Varying a nanobody against an NYN domain-containing protein

A phenylalanine at the end of a helix is the landmark of this site on the target, an NYN domain-containing protein. Beside it runs a strip of methionine, valine and alanine side chains, bordered by charged residues.

The target sequence is: MVLKRFKDKVNSEPNVAVFVDGPNVVRKEFDLDLDALRETIEDVGNIKVGKVFLNQYASDGLIEAIVSQGFEAELGLGGEKAKESDVDVYMAVSAMESVFKNEIDTVVLVTRDTDFLPVIQKAKEHGKDTVIIGMEPGFSTALKNAADKVVTLD

The starting nanobody is: QVQLQESGGGLVQAGGSLRLSCAASGTNFEIILPGWYRQAPGKERELVASIFTPDHTKYADSVKGRFTISRDNAKNTVYLQMNSLKPEDTAVYYCAVFVISLGSGLTINDYWGQGTQVTVSS

Structure prediction before any mutation:
């Protein structure tokens, strides 16, 4: 719904940086629809940065599906495959790099993991709107309470 | 705690060059994301460049091709080589690091230098 933007006519939709916690949300038991995810994020704004973080177990087929949706597949900072335990760090680094870009208005995290609460908090401290997208079960209440907007996927 | 000391600022003519240095010292943290930021009078602070690894660098669009960030891990020092300087590059330049720790949970702390003035005359 775009009614909130009527009094701000000169602004375009917000510019969005999106960071997806692949090991947390791109799992067989969730059957995540990448098309539906992209559409959900596009309802937030114009995607300027779109990254899906993956660990060493990501298949070539998954990587190709991610790229076909216009996301960048991040296997590790600098091209090396990340261990599952390193994904949180690489995602946090990438998100913090966007926080100070003046062209980015909104930071979107796609994850259920409470470990990303500090990223939401720091983004808000630096003047960014924050959106968290996740699914049940295991969608962190702390993340939901901290973010400006919450989207739950079915 | 991380302490940052910038050097290398000053007055330079348009088209000239400067090299900023940022020396870091302090307690150990697992991950450090150093960067250079700037703030012109009346404007918001903005990222100029950041470097995580030699293969992971980011630049503001306005400085690409003119500025180069690098780091010397043995000296715990980050450099910003600024070439082809323009009057719009005039600002206070800050060295900053995000320290990202993964222990029992993720933590993020940011540390900032005091800033160094860069003035580019036309």
């Amino acid at each position: 719904m775009v009614l909130k933007r009527f009094k701000d006519k000169v602004n375009s939709e917000p510019n969005v940086a999106v960071f997806v916690d692949g090991p947390n949300v791109v799992r067989k038991e969730f059957d995540l629809d990448l098309d539906a995810l992209r559409e959900t994020i596009e309802d937030v704004g114009n995607i300027k940065v779109g990254k899906v973080f993956l660990n060493q177990y990501a298949s070539d087929g998954l990587i190709e599906a991610i790229v076909s949706q216009g996301f960048e597949a991040e296997l590790g900072l600098g091209g090396e495959k990340a261990k599952e335990s390193d994904v949180d760090v690489y995602m946090a680094v990438s998100a913090m790099e966007s926080v100070f870009k003046n062209e980015i208005d909104t930071v979107v995290l796609v994850t259920r993991d409470t470990d990303f609460l500090p990223v939401i908090q720091k983004a808000k401290e630096h003047g960014k709107d924050t959106v968290i997208i996740g699914m049940e079960p295991g969608f962190s209440t702390a993340l939901k309470n901290a973010a400006d907007k919450v989207v739950t996927l079915d | 705690q991380v302490q940052l000391q910038e050097s290398g600022g000053g007055l330079v003519q348009a088209g000239g060059s400067l090299r900023l240095s940022c020396a870091a010292s302090g307690t150990n943290f697992e991950i450090i994301l150093p960067g250079w930021y700037r703030q012109a009078p009346g404007k918001e602070r903005e990222l100029v460049a950041s470097i995580f690894t030699p293969d992971h660098t980011k630049y503001a669009d306005s400085v690409k091709g003119r500025f180069t960030i690098s780091r010397d891990n043995a000296k715990n020092t980050v450099y910003l080589q600024m070439n082809s300087l323009k009057p719009e590059d005039t600002a206070v330049y800050y060295c900053a690091v995000f320290v990202i720790s993964l222990g029992s949970g993720l933590t993020i702390n940011d540390y900032w230098g005091q800033g160094t003035q860069v003035t580019v005359s036309s």

All structures here are predicted, and every change in binding is a model's estimate, not a measurement. Residues are numbered sequentially along each chain, without an antibody numbering scheme. Each variant is made from the running best, initially the starting nanobody.

The first variant, T107V in CDR3, is a far poorer predicted binder. Binder Thr107 only grazes target Pro118, yet replacing its hydroxyl with a methyl leaves the nanobody without a reliable placement. So slight a contact does not explain the loss.

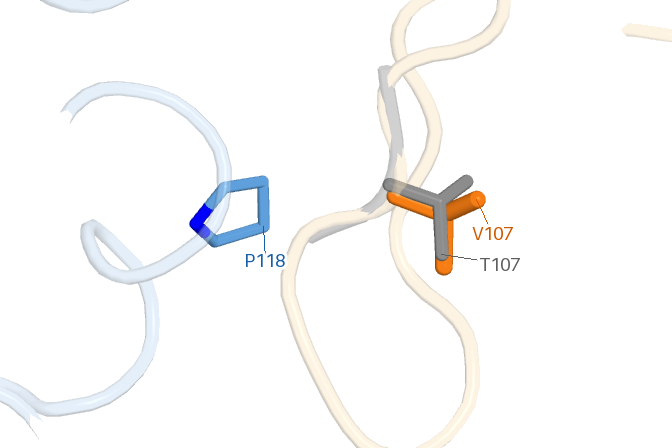
T107V is shown near target Pro118, with the old side chain gray, the new one orange and the target residue blue. These views use one predicted model apiece and draw its polar contacts as dashes; some don't hold up in repeat predictions, and the text doesn't count them.

Pairing F52L in CDR2 with I100L in CDR3 is expected to hurt greatly. Binder Phe52 rests against target Leu77 and Val93, and binder Ile100 against target Ala92 and Val93. The double mutant cannot be placed with confidence. Both positions stay hydrophobic, so shape may matter, though neither mutation can be blamed individually.

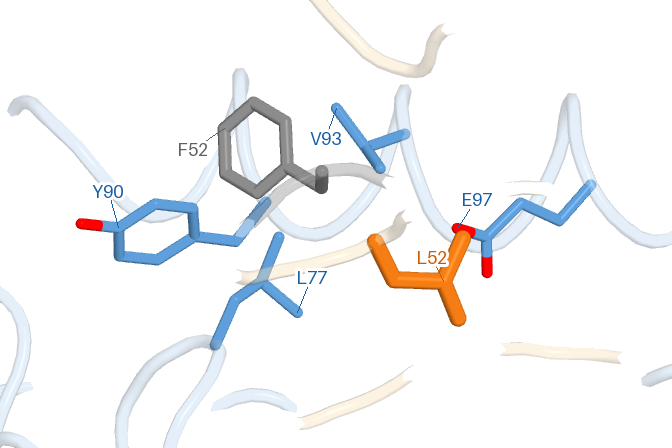
F52L is overlaid on the earlier pose beside target Leu77, Tyr90, Val93 and Glu97.

With S50Y in CDR2, the modelled interface deteriorates sharply. Binder Ser50 just reaches target Glu97, and with tyrosine the binding arrangement becomes uncertain. There may be no room for a ring.

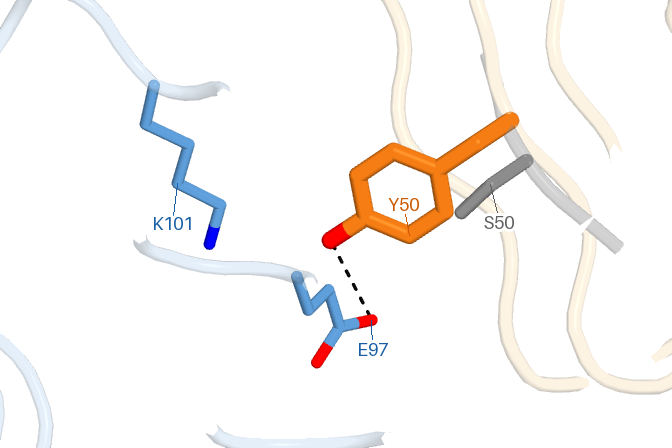
S50Y is shown with target Glu97 and Lys101.

The CDR3 mutation L102R gives a better predicted binder. Binder Leu102 lay against target Val89, whereas arginine forms a salt bridge with target Asp88 and leans on target Ser85, hydrogen bonding to its backbone. Binder Leu33 also gains contact with target Glu97. A polar residue plausibly suits this acidic edge better than leucine does. This variant becomes the running best.

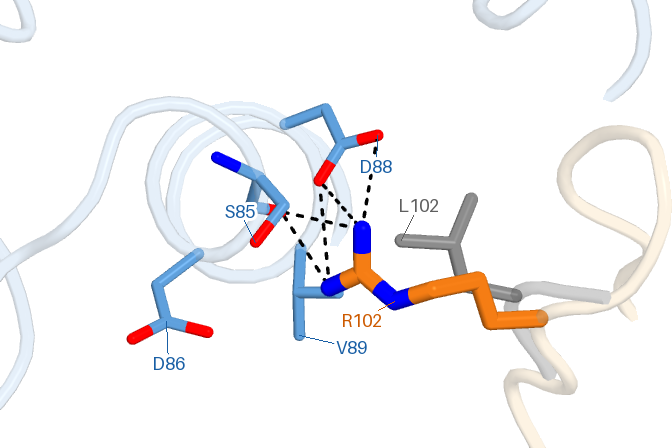
L102R is shown with target Ser85, Asp86, Asp88 and Val89.

Combining R102L with L106V, both in CDR3, is far inferior by the score. The reversion removes arginine's polar bonds, while valine shortens binder Leu106, which lies against target Asp88 and Asp115. No dependable complex emerges, and the two mutations may share the cost.

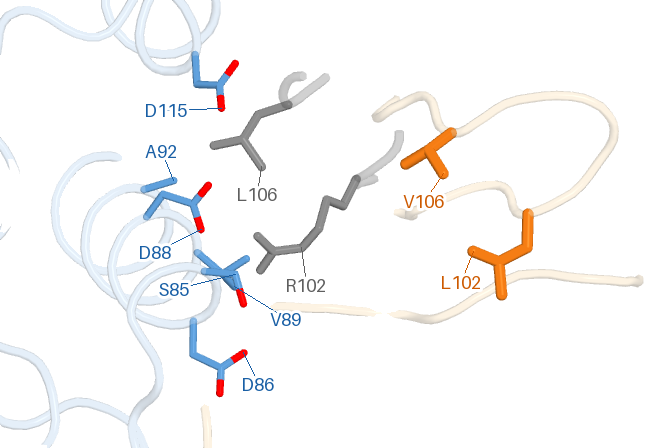
R102L and L106V are overlaid on the earlier pose near target Ser85, Asp88, Val89 and Asp115.

A much poorer predicted binder results from L106Y with D110N in CDR3. Tyrosine adds bulk where leucine met target Asp88 and Asp115, and asparagine removes the charge that paired binder Asp110 with target Lys122. The new arrangement is too uncertain to tell whether crowding or the missing salt bridge matters more.

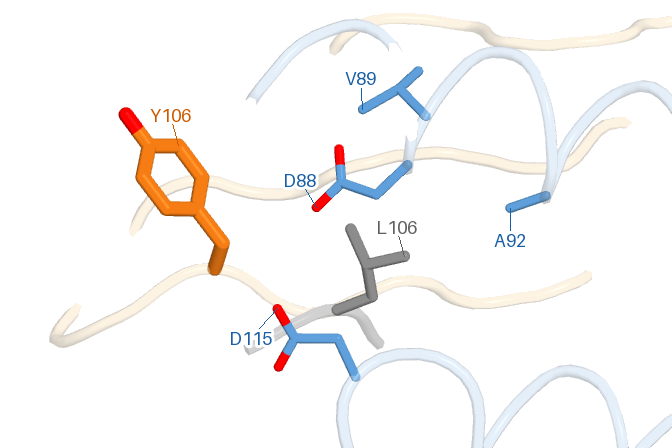
L106Y is overlaid on the earlier pose beside target Asp88, Val89, Ala92 and Asp115.

Back in CDR2, S50L is expected to hurt badly. Serine's light contact with target Glu97 gives way to a complex that cannot be modelled confidently. Leucine and tyrosine fare alike, suggesting that this position needs a small side chain.

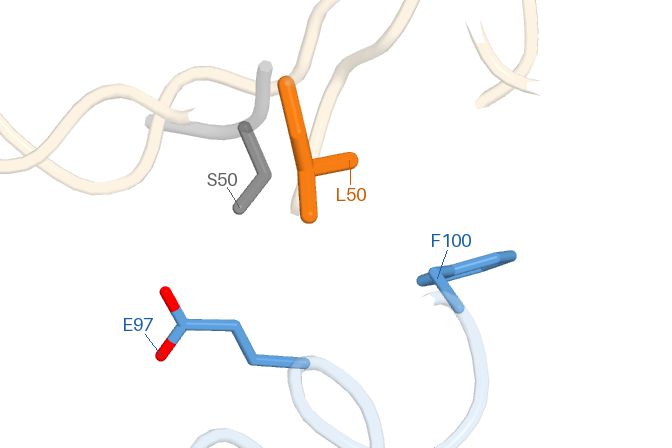
S50L is shown with target Glu97 and Phe100.

With K58S, also in CDR2, the modelled interface improves. Binder Lys58 touched target Glu97 but sat near the like charge of target Lys51. Serine instead hydrogen bonds to target Lys101, while binder Leu33 loses its contact with target Glu97. Reduced repulsion and the new bond may both contribute. K58S joins L102R in the running best.

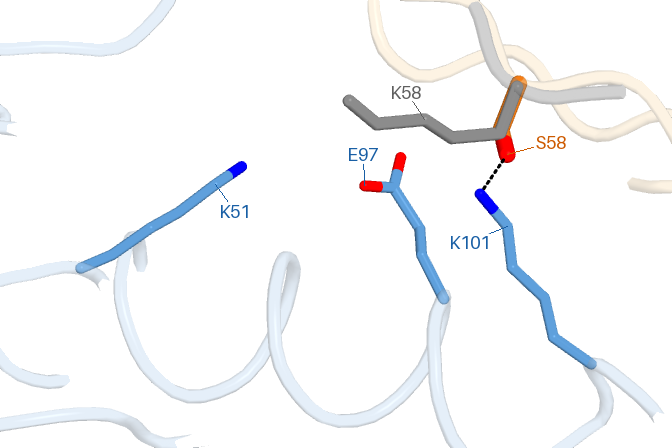
K58S is shown with target Lys51, Glu97 and Lys101.

The CDR3 variant I108D is far inferior by the score. Binder Ile108 nestles among target Met96, Pro118, Val119 and Lys122, and aspartate yields no trustworthy placement. Burying a charge in this largely nonpolar patch probably costs more than the nearby lysine can repay.

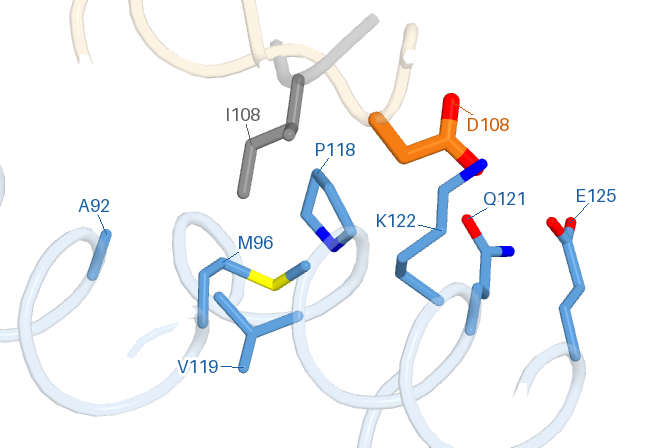
I108D is shown with target residues including Met96, Pro118, Val119 and Lys122.

Together, S58G in CDR2 and S104N in CDR3 make a poorer predicted binder. Glycine gives up the hydrogen bond to target Lys101 and only skims target Glu97. Binder Ser104 had brushed target Asp115, and asparagine finds no lasting partner. The lost hydrogen bond is a plausible cause, but it is not tested alone.

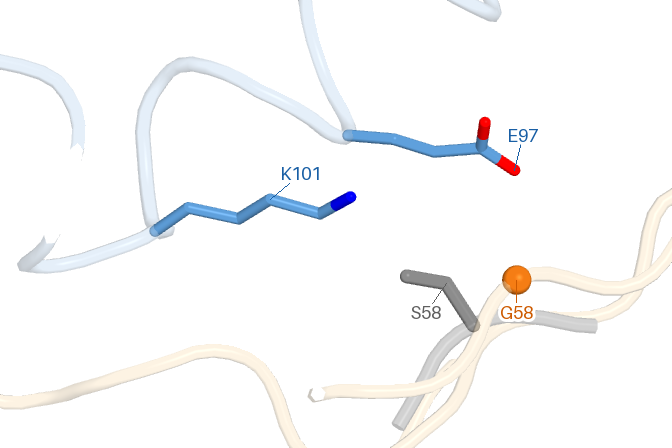
S58G is shown with target Glu97 and Lys101.

The modelled interface deteriorates severely when S58I in CDR2 accompanies F98Q in CDR3. Isoleucine lacks the hydroxyl that bonded to target Lys101, and glutamine replaces a ring that sat against target Met96 and Phe100. Either loss could explain why the nanobody no longer docks convincingly.

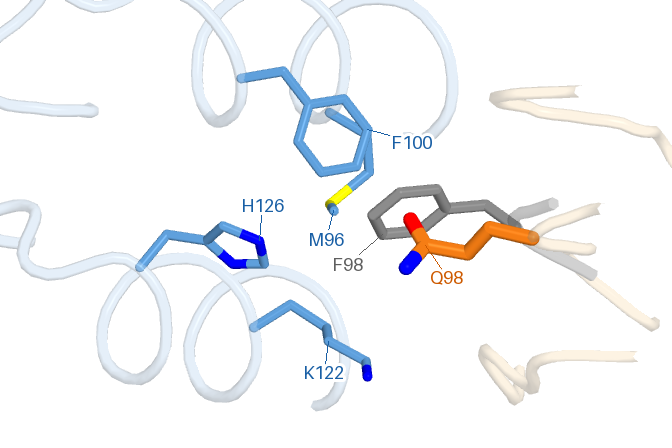
F98Q is shown with target Met96, Phe100, Lys122 and His126.

Making F52N in CDR2 alongside I108L in CDR3 is expected to hurt greatly. Asparagine trades phenylalanine's packing against target Leu77 and Val93 for glancing contacts. Leucine keeps target Met96 but loses Pro118, Val119 and Lys122. Hydrogen bonds from binder Glu46 to target Asn102 and from binder His56 to target Glu97 also disappear. The fit appears to loosen at both hydrophobic patches.

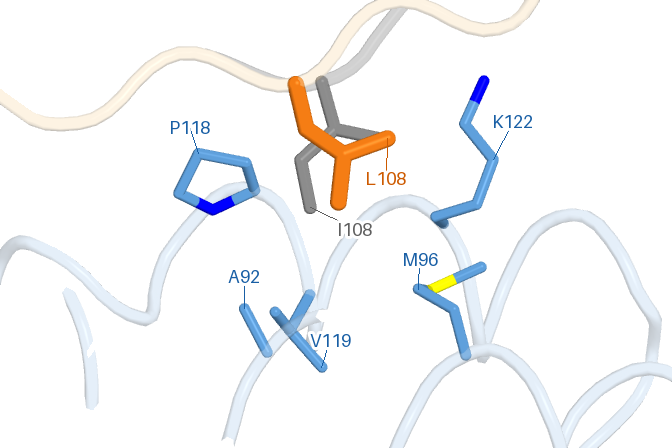
I108L is shown with target Ala92, Met96, Pro118, Val119 and Lys122.

The CDR3 mutation R102S leaves predicted binding about unchanged. Serine gives up the bonds to target Ser85 and Asp88 and merely brushes target Val89, while binder Leu106 gains contact with target Ala92. The salt bridge therefore seems dispensable, and the earlier gain may owe as much to removing leucine as to adding charge. The running best keeps arginine.

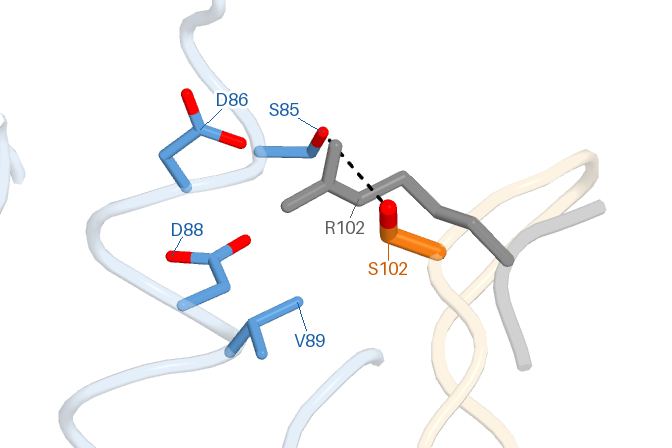
R102S is shown with target Ser85, Asp86, Asp88 and Val89.

The CDR3 pair L106I and I108V is inferior by the score. Binder Ile106 still meets target Asp88, but binder Val108 retains only target Met96 and Lys122, losing Pro118 and Val119. Underfilling that patch is a likely cause, although the mutations are not separated.

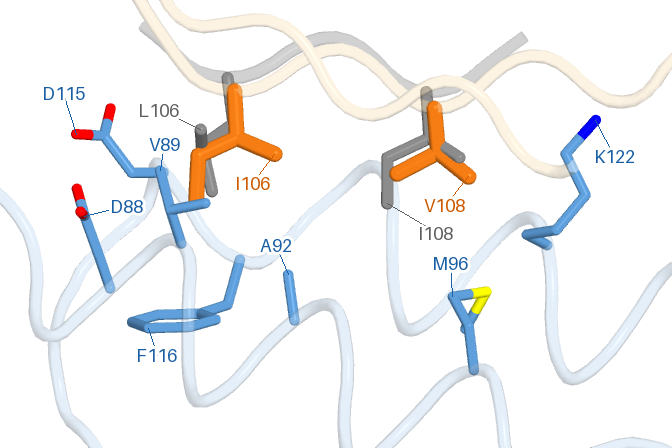
L106I and I108V are shown with target residues including Asp88, Met96 and Lys122.

Introducing P54D in CDR2 and S104E in CDR3 gives a far better predicted binder. Neither new residue contacts the target steadily; before, proline had no steady contact either, and serine only grazed target Asp115. Instead, the nanobody shifts. Binder Leu33 moves from target Val93 to Glu97 and Phe100, binder Tyr37 leaves target Phe100 to hydrogen bond with target His126, and binder Ile31 releases target Val89. Altered loop shape or overall charge might be responsible, but the contacts do not show why, or which mutation matters. Both enter the running best.

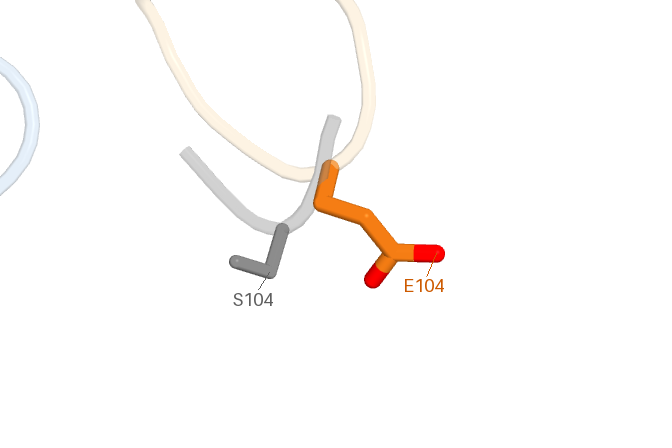
S104E is shown with no target residue close enough to be drawn.

The best design overall carries P54D, K58S, L102R and S104E. It is a far better predicted binder than the starting nanobody, and its interface is modelled with confidence.

Its sequence is: QVQLQESGGGLVQAGGSLRLSCAASGTNFEIILPGWYRQAPGKERELVASIFTDDHTSYADSVKGRFTISRDNAKNTVYLQMNSLKPEDTAVYYCAVFVISRGEGLTINDYWGQGTQVTVSS

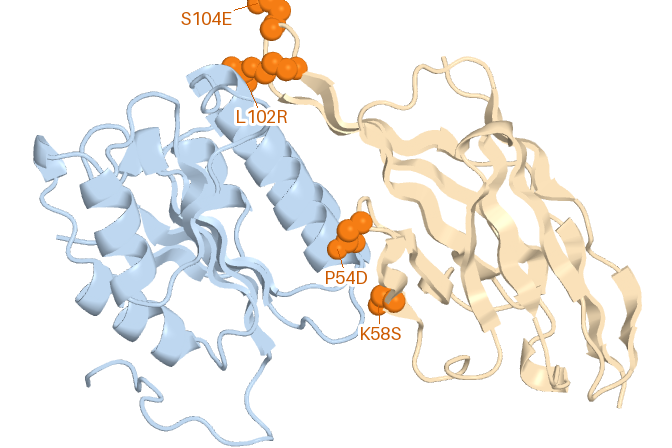
The final complex shows the target in pale blue and the binder in pale orange, with side chains that differ from the start as orange spheres.

Against this target, the predictions favor a closely fitted hydrophobic core. Binder Leu33, Leu47, Phe52 and Phe98 gather around target Phe100. Binder Ile100 covers target Ala92, Val93 and Met96, binder Leu106 meets target Val89, Ala92, Asp115 and Phe116, and binder Ile108 fills the patch between target Met96, Pro118, Val119 and Lys122.

Around that core, they favor polar partners. Binder Asp110 pairs with target Lys122, and binder Tyr37, Thr53 and Asp61 hydrogen bond to target His126, Glu97 and Asn102, respectively. Serine suits binder position 58, where it ends up against target Lys101 and bonded to the backbone of target Asn102. Binder Arg102 reaches target Asp88 and Asp115, though serine did about as well before the shift. Acidic residues at binder positions 54 and 104 are favored as a pair.

The predictions argue against bulk at binder position 50, lysine at 58, leucine at 102, valine at 107 and aspartate at 108. They also counsel caution with conservative swaps in the core, since every variant that altered binder Phe52, Phe98, Ile100, Leu106 or Ile108 fared worse, although most of those mutations came in pairs.